# Side chains at the interface of a minibinder and a DUF6817 protein

The target is a DUF6817 domain-containing protein from Burkholderiaceae.

Target sequence: MSTTVEILSSSVTSIAPILAFLRARGAAKIDHSGTKLLNHLLGTYDILDHAGAPEHVALAGLIHSVFGTSAFEHTVCRWDEAPLVAELAGEQAARLSLLFCRLDRRVSTINGLISGRRSDPIDRITRDALPLSPDEVVALAWLEAANLLEQNALASAPALARGARAWGMVGPHGFRVFAMRTEDELLASDRPG

Its site is mostly helical. Hydrophobic Ile15, Ala16, Leu19, Leu38 and Leu42 share it with charged Arg23, Asp46 and Asp49, and with a loop carrying Thr13 and Ser14.

Starting minibinder, 63 residues: SLQRAFVNKMRALRDEHNANGGDEDDYSAKFQALFDKFLALQAAQEAAGDDSDDDEGAFSEFA

The predicted pose of the binder on its target:
Amino acid sequence: MSTTVEILSSSVTSIAPILAFLRARGAAKIDHSGTKLLNHLLGTYDILDHAGAPEHVALAGLIHSVFGTSAFEHTVCRWDEAPLVAELAGEQAARLSLLFCRLDRRVSTINGLISGRRSDPIDRITRDALPLSPDEVVALAWLEAANLLEQNALASAPALARGARAWGMVGPHGFRVFAMRTEDELLASDRPG
Amino acid sequence: SLQRAFVNKMRALRDEHNANGGDEDDYSAKFQALFDKFLALQAAQEAAGDDSDDDEGAFSEFA
């Protein structure tokens, strides 16, 4: 039967409660890469949303570092607050944020996975293997590319930079929108000639 | 929608800042003001139940 209303509700998730939460936790006052953390998080969301990423990936951009990362350890959430993040941004976005925050050597790991190199994802807290599904690898690649692009640091990750160009995330107006790509399409487009 | 207009305005503000290399404190202040306006307008819209069509003008003072 028709799912139009349900689809529209899902695609129009309000970011206002998420932003209010982040500010209440100090994100507007935390310095990050020459700006404020809240600015960075919103900018990452905007890149993903404008590029046509699925809503849960764009929302993951808004919260991607709330638990802290190896590169930026200031936290706005404890690990045990993952259910609260899921309530605000959805289960899939919360999961991606957790993975983003847990990955050891995140940039090189994701870069390796999308380049077809063997890259063993490690949980930086437990030091155990952190297995990623194919869909999670694709989502994390989008998320990392947007994160680096927002900071003008995408050139430091060549495979991600190639992916971002192929996905239309880079252009004269700051972003380009491109179709959501499956893992197969992403990996094929990243193969050198 | 108010959310789309807000996000578009935030992108314009960031793009201008990146292109011109402006003062980071000034950019941060403009960001916070626009953010505060968005939250206030969202709350007012929900309270009134009004679906205003003047989304573009809602942030006009943030040229």
């Amino acid at each position: 039967m028709s799912t139009t209303v349900e689809i529209l509700s899902s695609s129009v998730t309000s970011i206002a409660p998420i932003l209010a939460f982040l500010r209440a936790r100090g994100a507007a006052k935390i310095d990050h890469s020459g700006t404020k953390l809240l600015n960075h998080l919103l900018g990452t969301y905007d890149i993903l949303d404008h590029a046509g990423a699925p809503e849960h990936v764009a929302l993951a951009g808004l919260i991607h570092s709330v638990f802290g990362t190896s590169a930026f350890e200031h936290t706005v959430c404890r690990w045990d607050e993952a259910p609260l993040v899921a309530e605000l941004a959805g289960e899939q976005a919360a999961r991606l944020s957790l993975l983003f925050c847990r990955l050891d050597r995140r940039v090189s790991t994701i870069n390796g996975l999308i380049s077809g190199r063997r890259s063993d994802p490690i949980d930086r807290i437990t030091r155990d293997a952190l297995p990623l599904s194919p869909d999670e690898v694709v989502a994390l690649a989008w998320l990392e590319a947007a994160n680096l692009l927002e900071q003008n640091a995408l050139a430091s990750a060549p495979a991600l930079a190639r992916g971002a160009r192929a996905w239309g995330m880079v252009g004269p107006h700051g972003f380009r929108v491109f179709a959501m790509r499956t893992e197969d399409e992403l990996l094929a487009s990243d193969r050198p000639g | 929608s108010l959310q789309r207009a807000f996000v578009n305005k935030m992108r314009a503000l960031r793009d201008e800042h990146n292109a011109n290399g402006g003062d980071e404190d000034d950019y941060s202040a403009k960001f916070q003001a626009l953010f505060d306006k968005f939250l206030a307008l969202q709350a007012a819209q929900e309270a009134a139940g009004d679906d205003s069509d003047d989304d573009e003008g809602a942030f006009s003072e943030f040229a």

All structures and outcomes here are computed, and none is measured. Each mutant is compared with the parent sequence, the best design so far, and every substitution is in the binder.

## Charged edges and their neighbours

Problem: Binder Gln32, on helix 2, only grazes target Arg23 and Ala28. Does p.Gln32Glu improve predicted binding?

Solution: Yes, an improvement is predicted, and Glu32 joins the parent sequence. It forms a salt bridge with target Arg23. Glutamate is about the size of glutamine, so the gain probably comes from its negative charge.

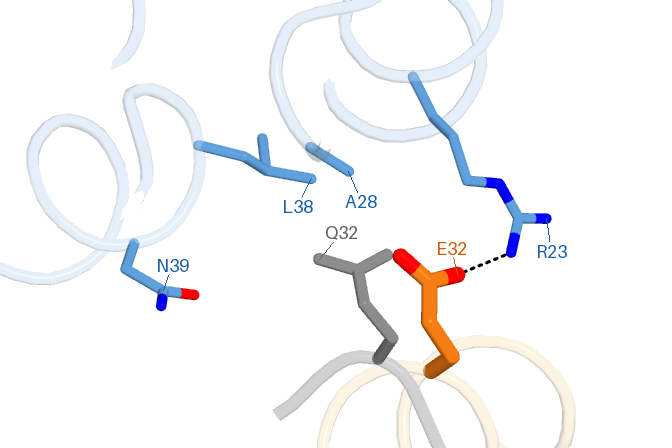
The p.Gln32Glu substitution, with the old side chain gray, the new one orange, and target Arg23, Ala28, Leu38 and Asn39 blue. Here and below, any dashes link polar atoms that lie close in one sampled model; the text counts only contacts that most of the models share.

Problem: Binder Arg11, on helix 1, rests against target Asp46 in a salt bridge. Does p.Arg11Tyr loosen the modelled hold?

Solution: Yes, the predicted hold is reduced. The mutant cannot be placed reliably, but neutral tyrosine cannot form a salt bridge, which may explain the loss.

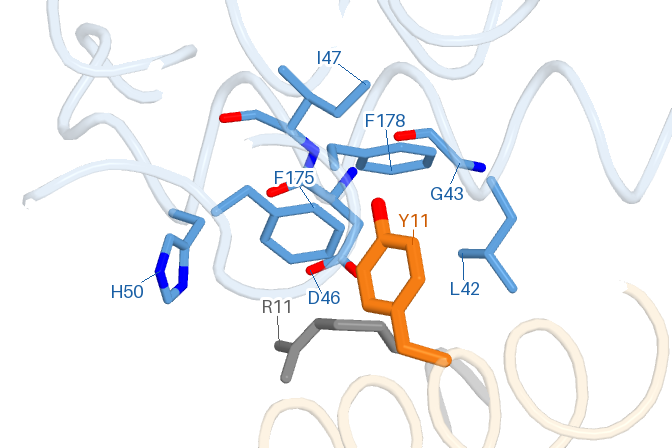
The p.Arg11Tyr mutant laid onto the parent's pose, near target Asp46, His50 and Phe175.

Problem: Binder Val7 also touches target Asp46. Does p.Val7Asp leave predicted binding intact?

Solution: No, it severely impairs computed binding, and no dependable arrangement emerges. A carboxylate here would probably repel target Asp46.

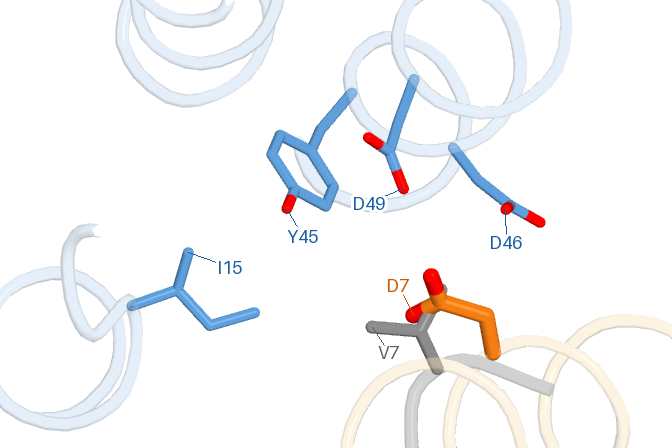
The p.Val7Asp mutant overlaid on the parent's pose, beside target Tyr45, Asp46 and Asp49.

## The aromatic face of helix 2

Problem: Binder Phe31 lies against target Leu38 and Asn39. Does p.Phe31Tyr reduce predicted binding?

Solution: No, computed binding holds about level, and the parent sequence stays as it is. Tyrosine keeps those contacts and adds a hydrogen bond to target Asn39. That bond may merely repay the cost of taking polar groups out of water.

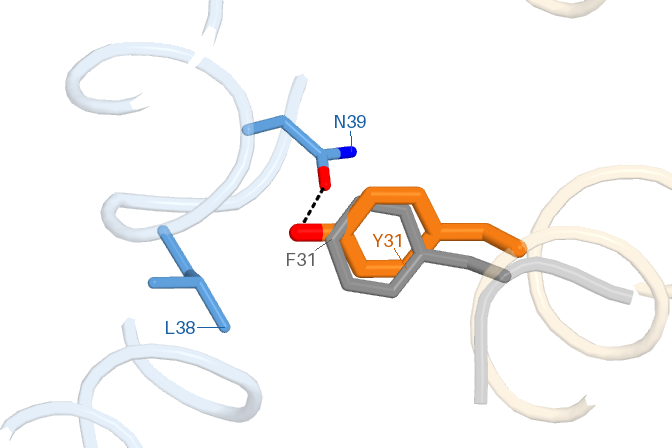
The p.Phe31Tyr substitution beside target Leu38 and Asn39.

Problem: Binder Phe38 sits against target Ala16. Should we expect p.Phe38Val to boost binding?

Solution: No, expect a steep decline. The mutant's placement is uncertain, but valine is probably too short to cover the hydrophobic surface that the ring reaches.

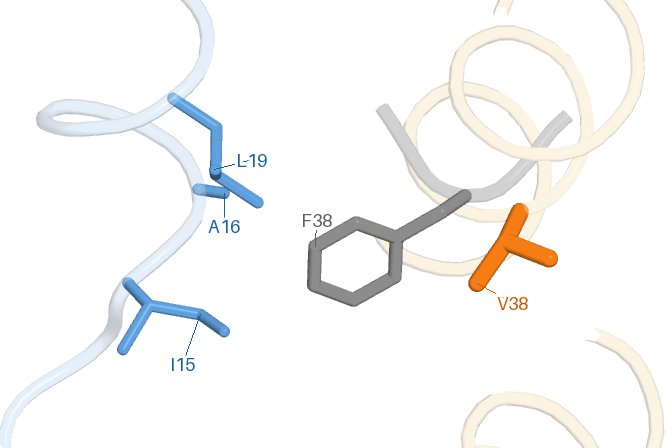
The p.Phe38Val mutant laid onto the parent's pose, with target Ile15, Ala16 and Leu19.

## The beginning of helix 1

Problem: Binder Gln3 touches target Ser14 and Ile15 and hydrogen-bonds to the latter's backbone. Does p.Gln3Glu represent a predicted improvement?

Solution: No, a large regression is predicted, with no trustworthy complex to inspect. Glutamate keeps the shape but cannot donate a side-chain hydrogen bond, and its charge may be costly to bury.

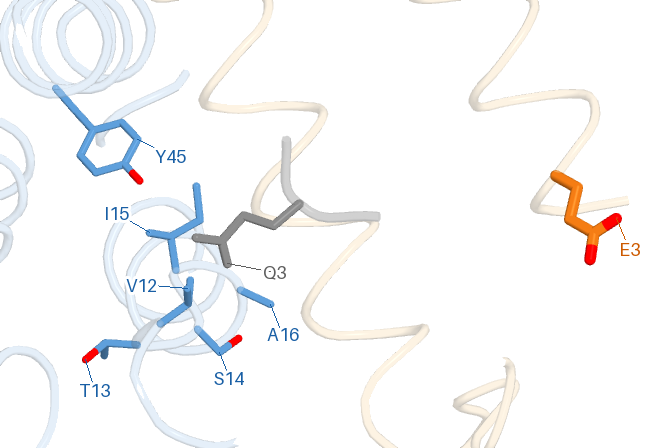
The p.Gln3Glu mutant overlaid on the parent's pose, near target Thr13, Ser14 and Ile15.

Problem: Suppose isoleucine takes the place of that glutamine against target Ser14 and Ile15. Does p.Gln3Ile weaken the modelled hold?

Solution: Yes, the predicted hold is greatly reduced. Its contacts are unresolved, but a hydrocarbon side chain cannot hydrogen-bond to the target backbone, which likely matters here.

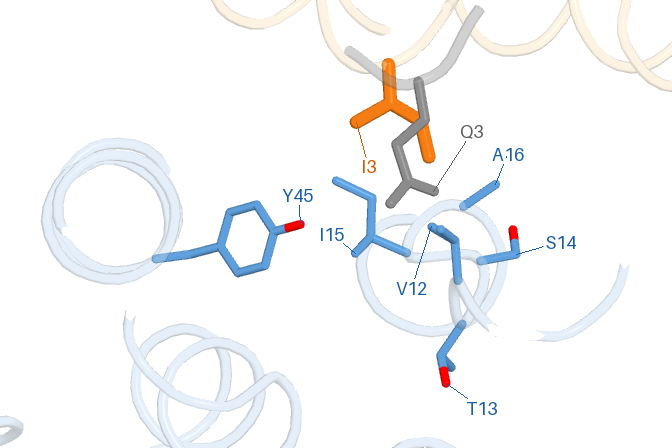
The p.Gln3Ile mutant laid onto the parent's pose, near target Ser14 and Ile15.

Problem: Asparagine retains the amide that binder Gln3 offers to target Ile15. Does p.Gln3Asn leave predicted binding intact?

Solution: No, it impairs computed binding, and the mutant has no reliable placement. With one methylene fewer, the amide may fall short of the target backbone.

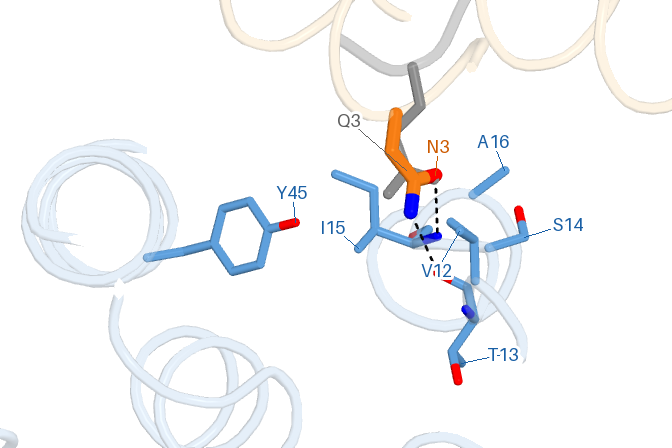
The p.Gln3Asn substitution with target Thr13, Ser14 and Ile15.

Problem: Return to binder Val7, against target Asp46. Does p.Val7Tyr reduce predicted binding?

Solution: Yes, computed binding falls sharply. No convincing geometry results, so crowding by the ring is only an inference. Together with the aspartate mutant, this suggests a position suited to something small and nonpolar.

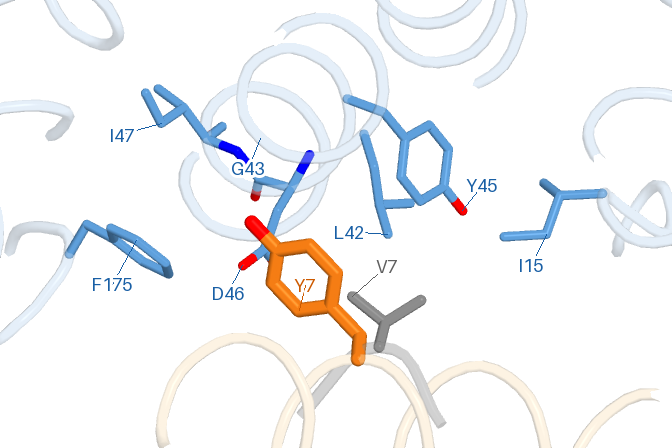
The p.Val7Tyr mutant overlaid on the parent's pose, among target Leu42, Tyr45 and Asp46.

Problem: Binder Arg4 makes a salt bridge with target Asp49. Should we expect p.Arg4Phe to boost binding?

Solution: No, expect a decline. Phenylalanine finds no lasting partner on the target, so the charge pair is apparently lost without compensation.

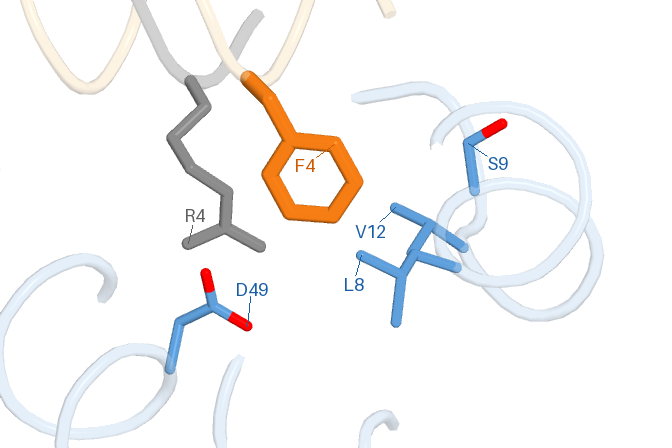
The p.Arg4Phe substitution with target Leu8, Val12 and Asp49.

## Around the target's Ile15 to Arg23 helix

Problem: Binder Leu39 touches target Ala16. Does p.Leu39Thr improve predicted binding?

Solution: No, computed binding is neither better nor worse, and leucine stays. Threonine makes no consistent target contact, which suggests that the leucine's contact contributes little.

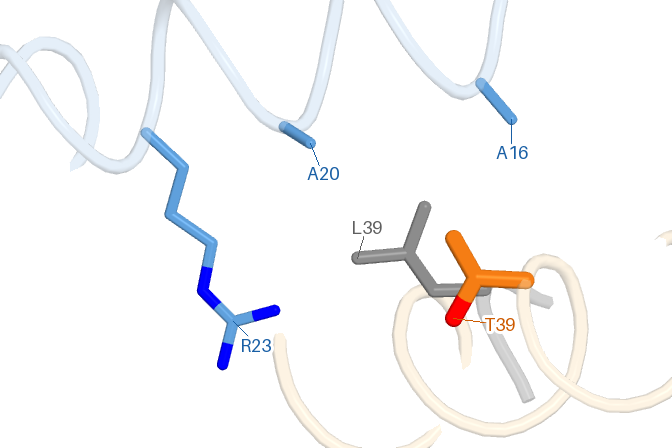
The p.Leu39Thr substitution near target Ala16, Ala20 and Arg23.

Problem: Consider binder Gln3 again, lying against target Ser14 and bonded to the Ile15 backbone. Does p.Gln3Met loosen the modelled hold?

Solution: Yes, the predicted hold is much weaker, and the binder's position is uncertain. Methionine offers similar reach without the amide, whereas asparagine offers the amide without the reach. This position appears to need both.

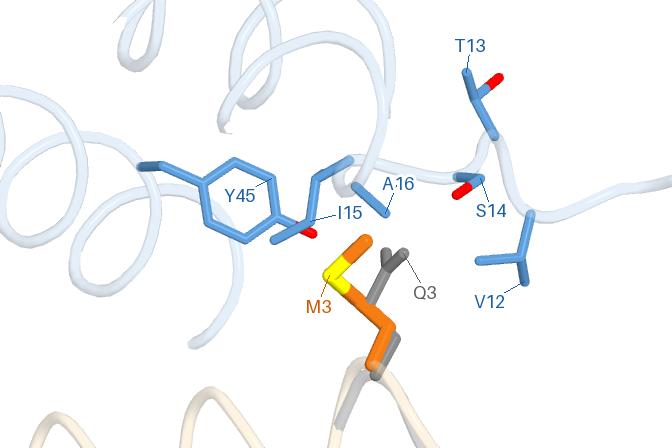
The p.Gln3Met mutant laid onto the parent's pose, beside target Thr13, Ser14 and Ile15.

Problem: Binder Phe35 leans on target Leu19 and Arg23. Does p.Phe35Ile leave predicted binding intact?

Solution: Yes, and it greatly improves computed binding, so Ile35 enters the parent sequence. It contacts target Arg23 and Leu38, while binder Phe6 gains target Ile15 and binder Phe31 gains target Leu42. A smaller hydrophobic side chain may let its neighbours settle closer.

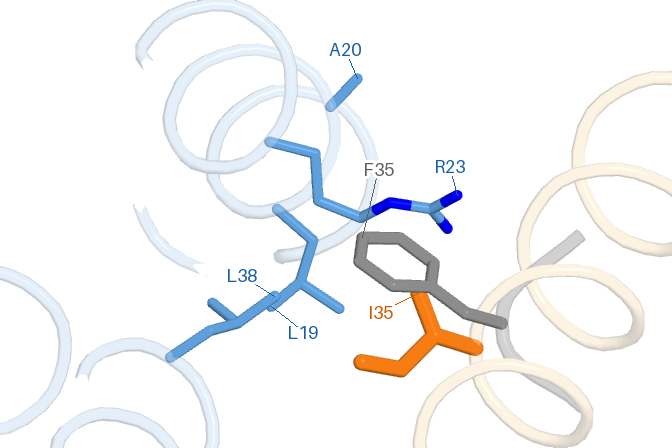
The p.Phe35Ile substitution among target Leu19, Ala20, Arg23 and Leu38.

Problem: Binder Phe38 now covers target Ile15, Ala16 and Leu19. Does p.Phe38Ile reduce predicted binding?

Solution: Yes, computed binding drops a long way. Isoleucine merely brushes target Leu19. Like valine, it seems unable to replace the ring's broad surface. The same exchange can therefore have opposite effects one helical turn apart.

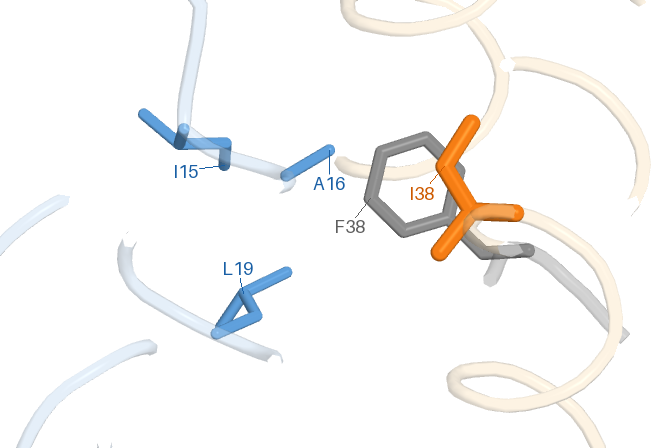
The p.Phe38Ile substitution facing target Ile15, Ala16 and Leu19.

## The target's Leu38 to His50 helix and the periphery

Problem: Binder Phe31 now contacts target Leu38, Asn39 and Leu42. Should we expect p.Phe31Met to boost binding?

Solution: Yes, a large boost is predicted, and Met31 is carried forward. Of those target contacts it keeps only Leu42. Meanwhile, binder Met10 shifts from target Leu42 to Asp46, binder Arg11 gains a salt bridge with target Asp49, and binder Arg14 reaches target Gly43. Flexible methionine may allow helix 1 to seat better than either aromatic ring does.

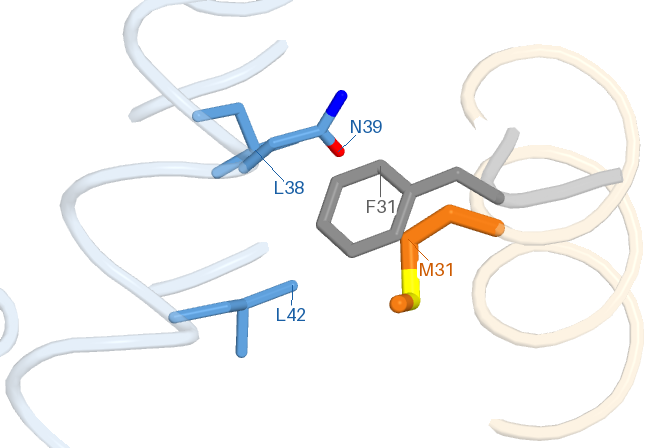
The p.Phe31Met substitution beside target Leu38, Asn39 and Leu42.

Problem: Binder Arg11 now lies against target Asp46 and His50, with salt bridges to target Asp46 and Asp49. Is p.Arg11Met a predicted improvement?

Solution: No, a regression is predicted. Methionine preserves the packing but loses the salt bridges. Binder Met10 regains target Leu42 while binder Phe6 and Met31 lose it, and binder Tyr27 leaves target Asn39. As with tyrosine, the missing positive charge is the likely cause.

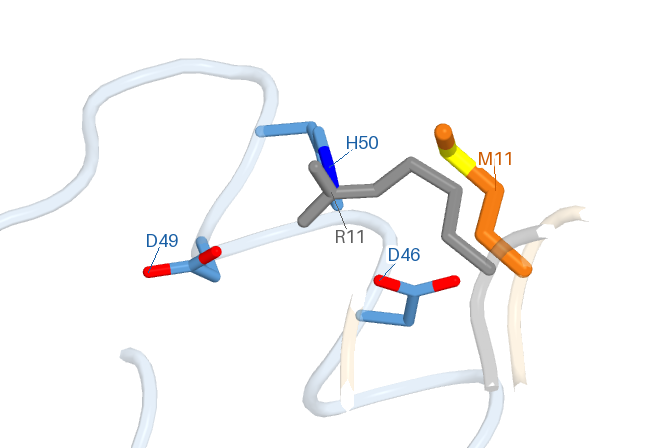
The p.Arg11Met substitution with target Asp46, Asp49 and His50.

Problem: Binder Ser60, on helix 3, has no persistent target contact. Does p.Ser60Asp reduce the modelled hold?

Solution: No, the predicted hold is essentially unaffected, and serine stays. Aspartate also finds no steady partner, presumably because it lies away from the site. Binder Ile35 loses touch with target Leu42, a change the local contacts do not explain.

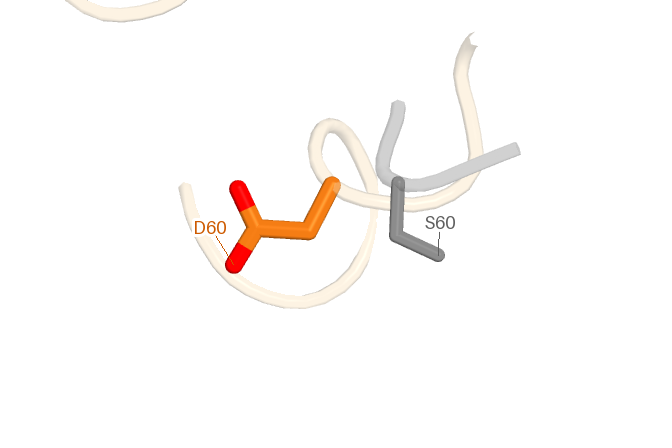
The p.Ser60Asp substitution, with no target residue near enough to draw.

## The interface as a whole

The best design combines p.Phe31Met, p.Gln32Glu and p.Phe35Ile. It is predicted to bind far better than the starting design, through a confidently modelled interface.

Final sequence: SLQRAFVNKMRALRDEHNANGGDEDDYSAKMEALIDKFLALQAAQEAAGDDSDDDEGAFSEFA

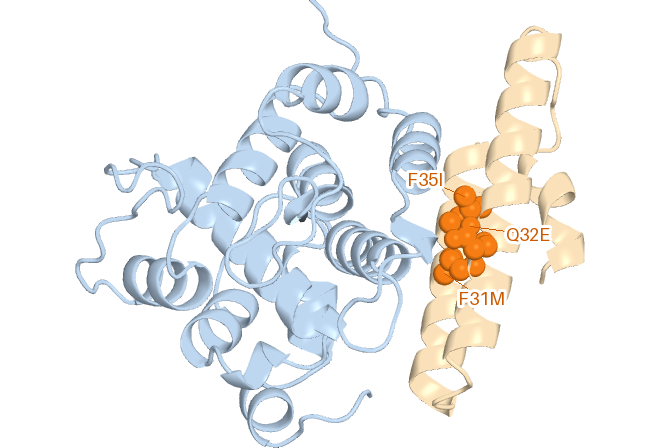
The final complex, with the target pale blue, the binder pale orange and the side chains that differ from the start as orange spheres.

What does this target want from a binder? At the target backbone of Thr13 and Ile15, the predictions favor the full-length neutral amide of binder Gln3. Over target Ile15, Ala16 and Leu19, they favor the broad ring of binder Phe38. Near target Leu38 and Leu42, they prefer nonaromatic hydrophobic residues, binder Met31 and Ile35. Binder Phe6 also lies on this hydrophobic surface, although no mutant tests it.

Around that core, the predictions favor complementary charges: binder Glu32 for target Arg23, and binder Arg4 and Arg11 for the acidic patch of target Asp46 and Asp49. On the binder, they argue against replacing Gln3, neutralizing those arginines, shrinking Phe38, or putting an acid or a bulky ring in place of compact Val7. Binder positions 39 and 60 tolerate the substitutions tried, with no predicted gain.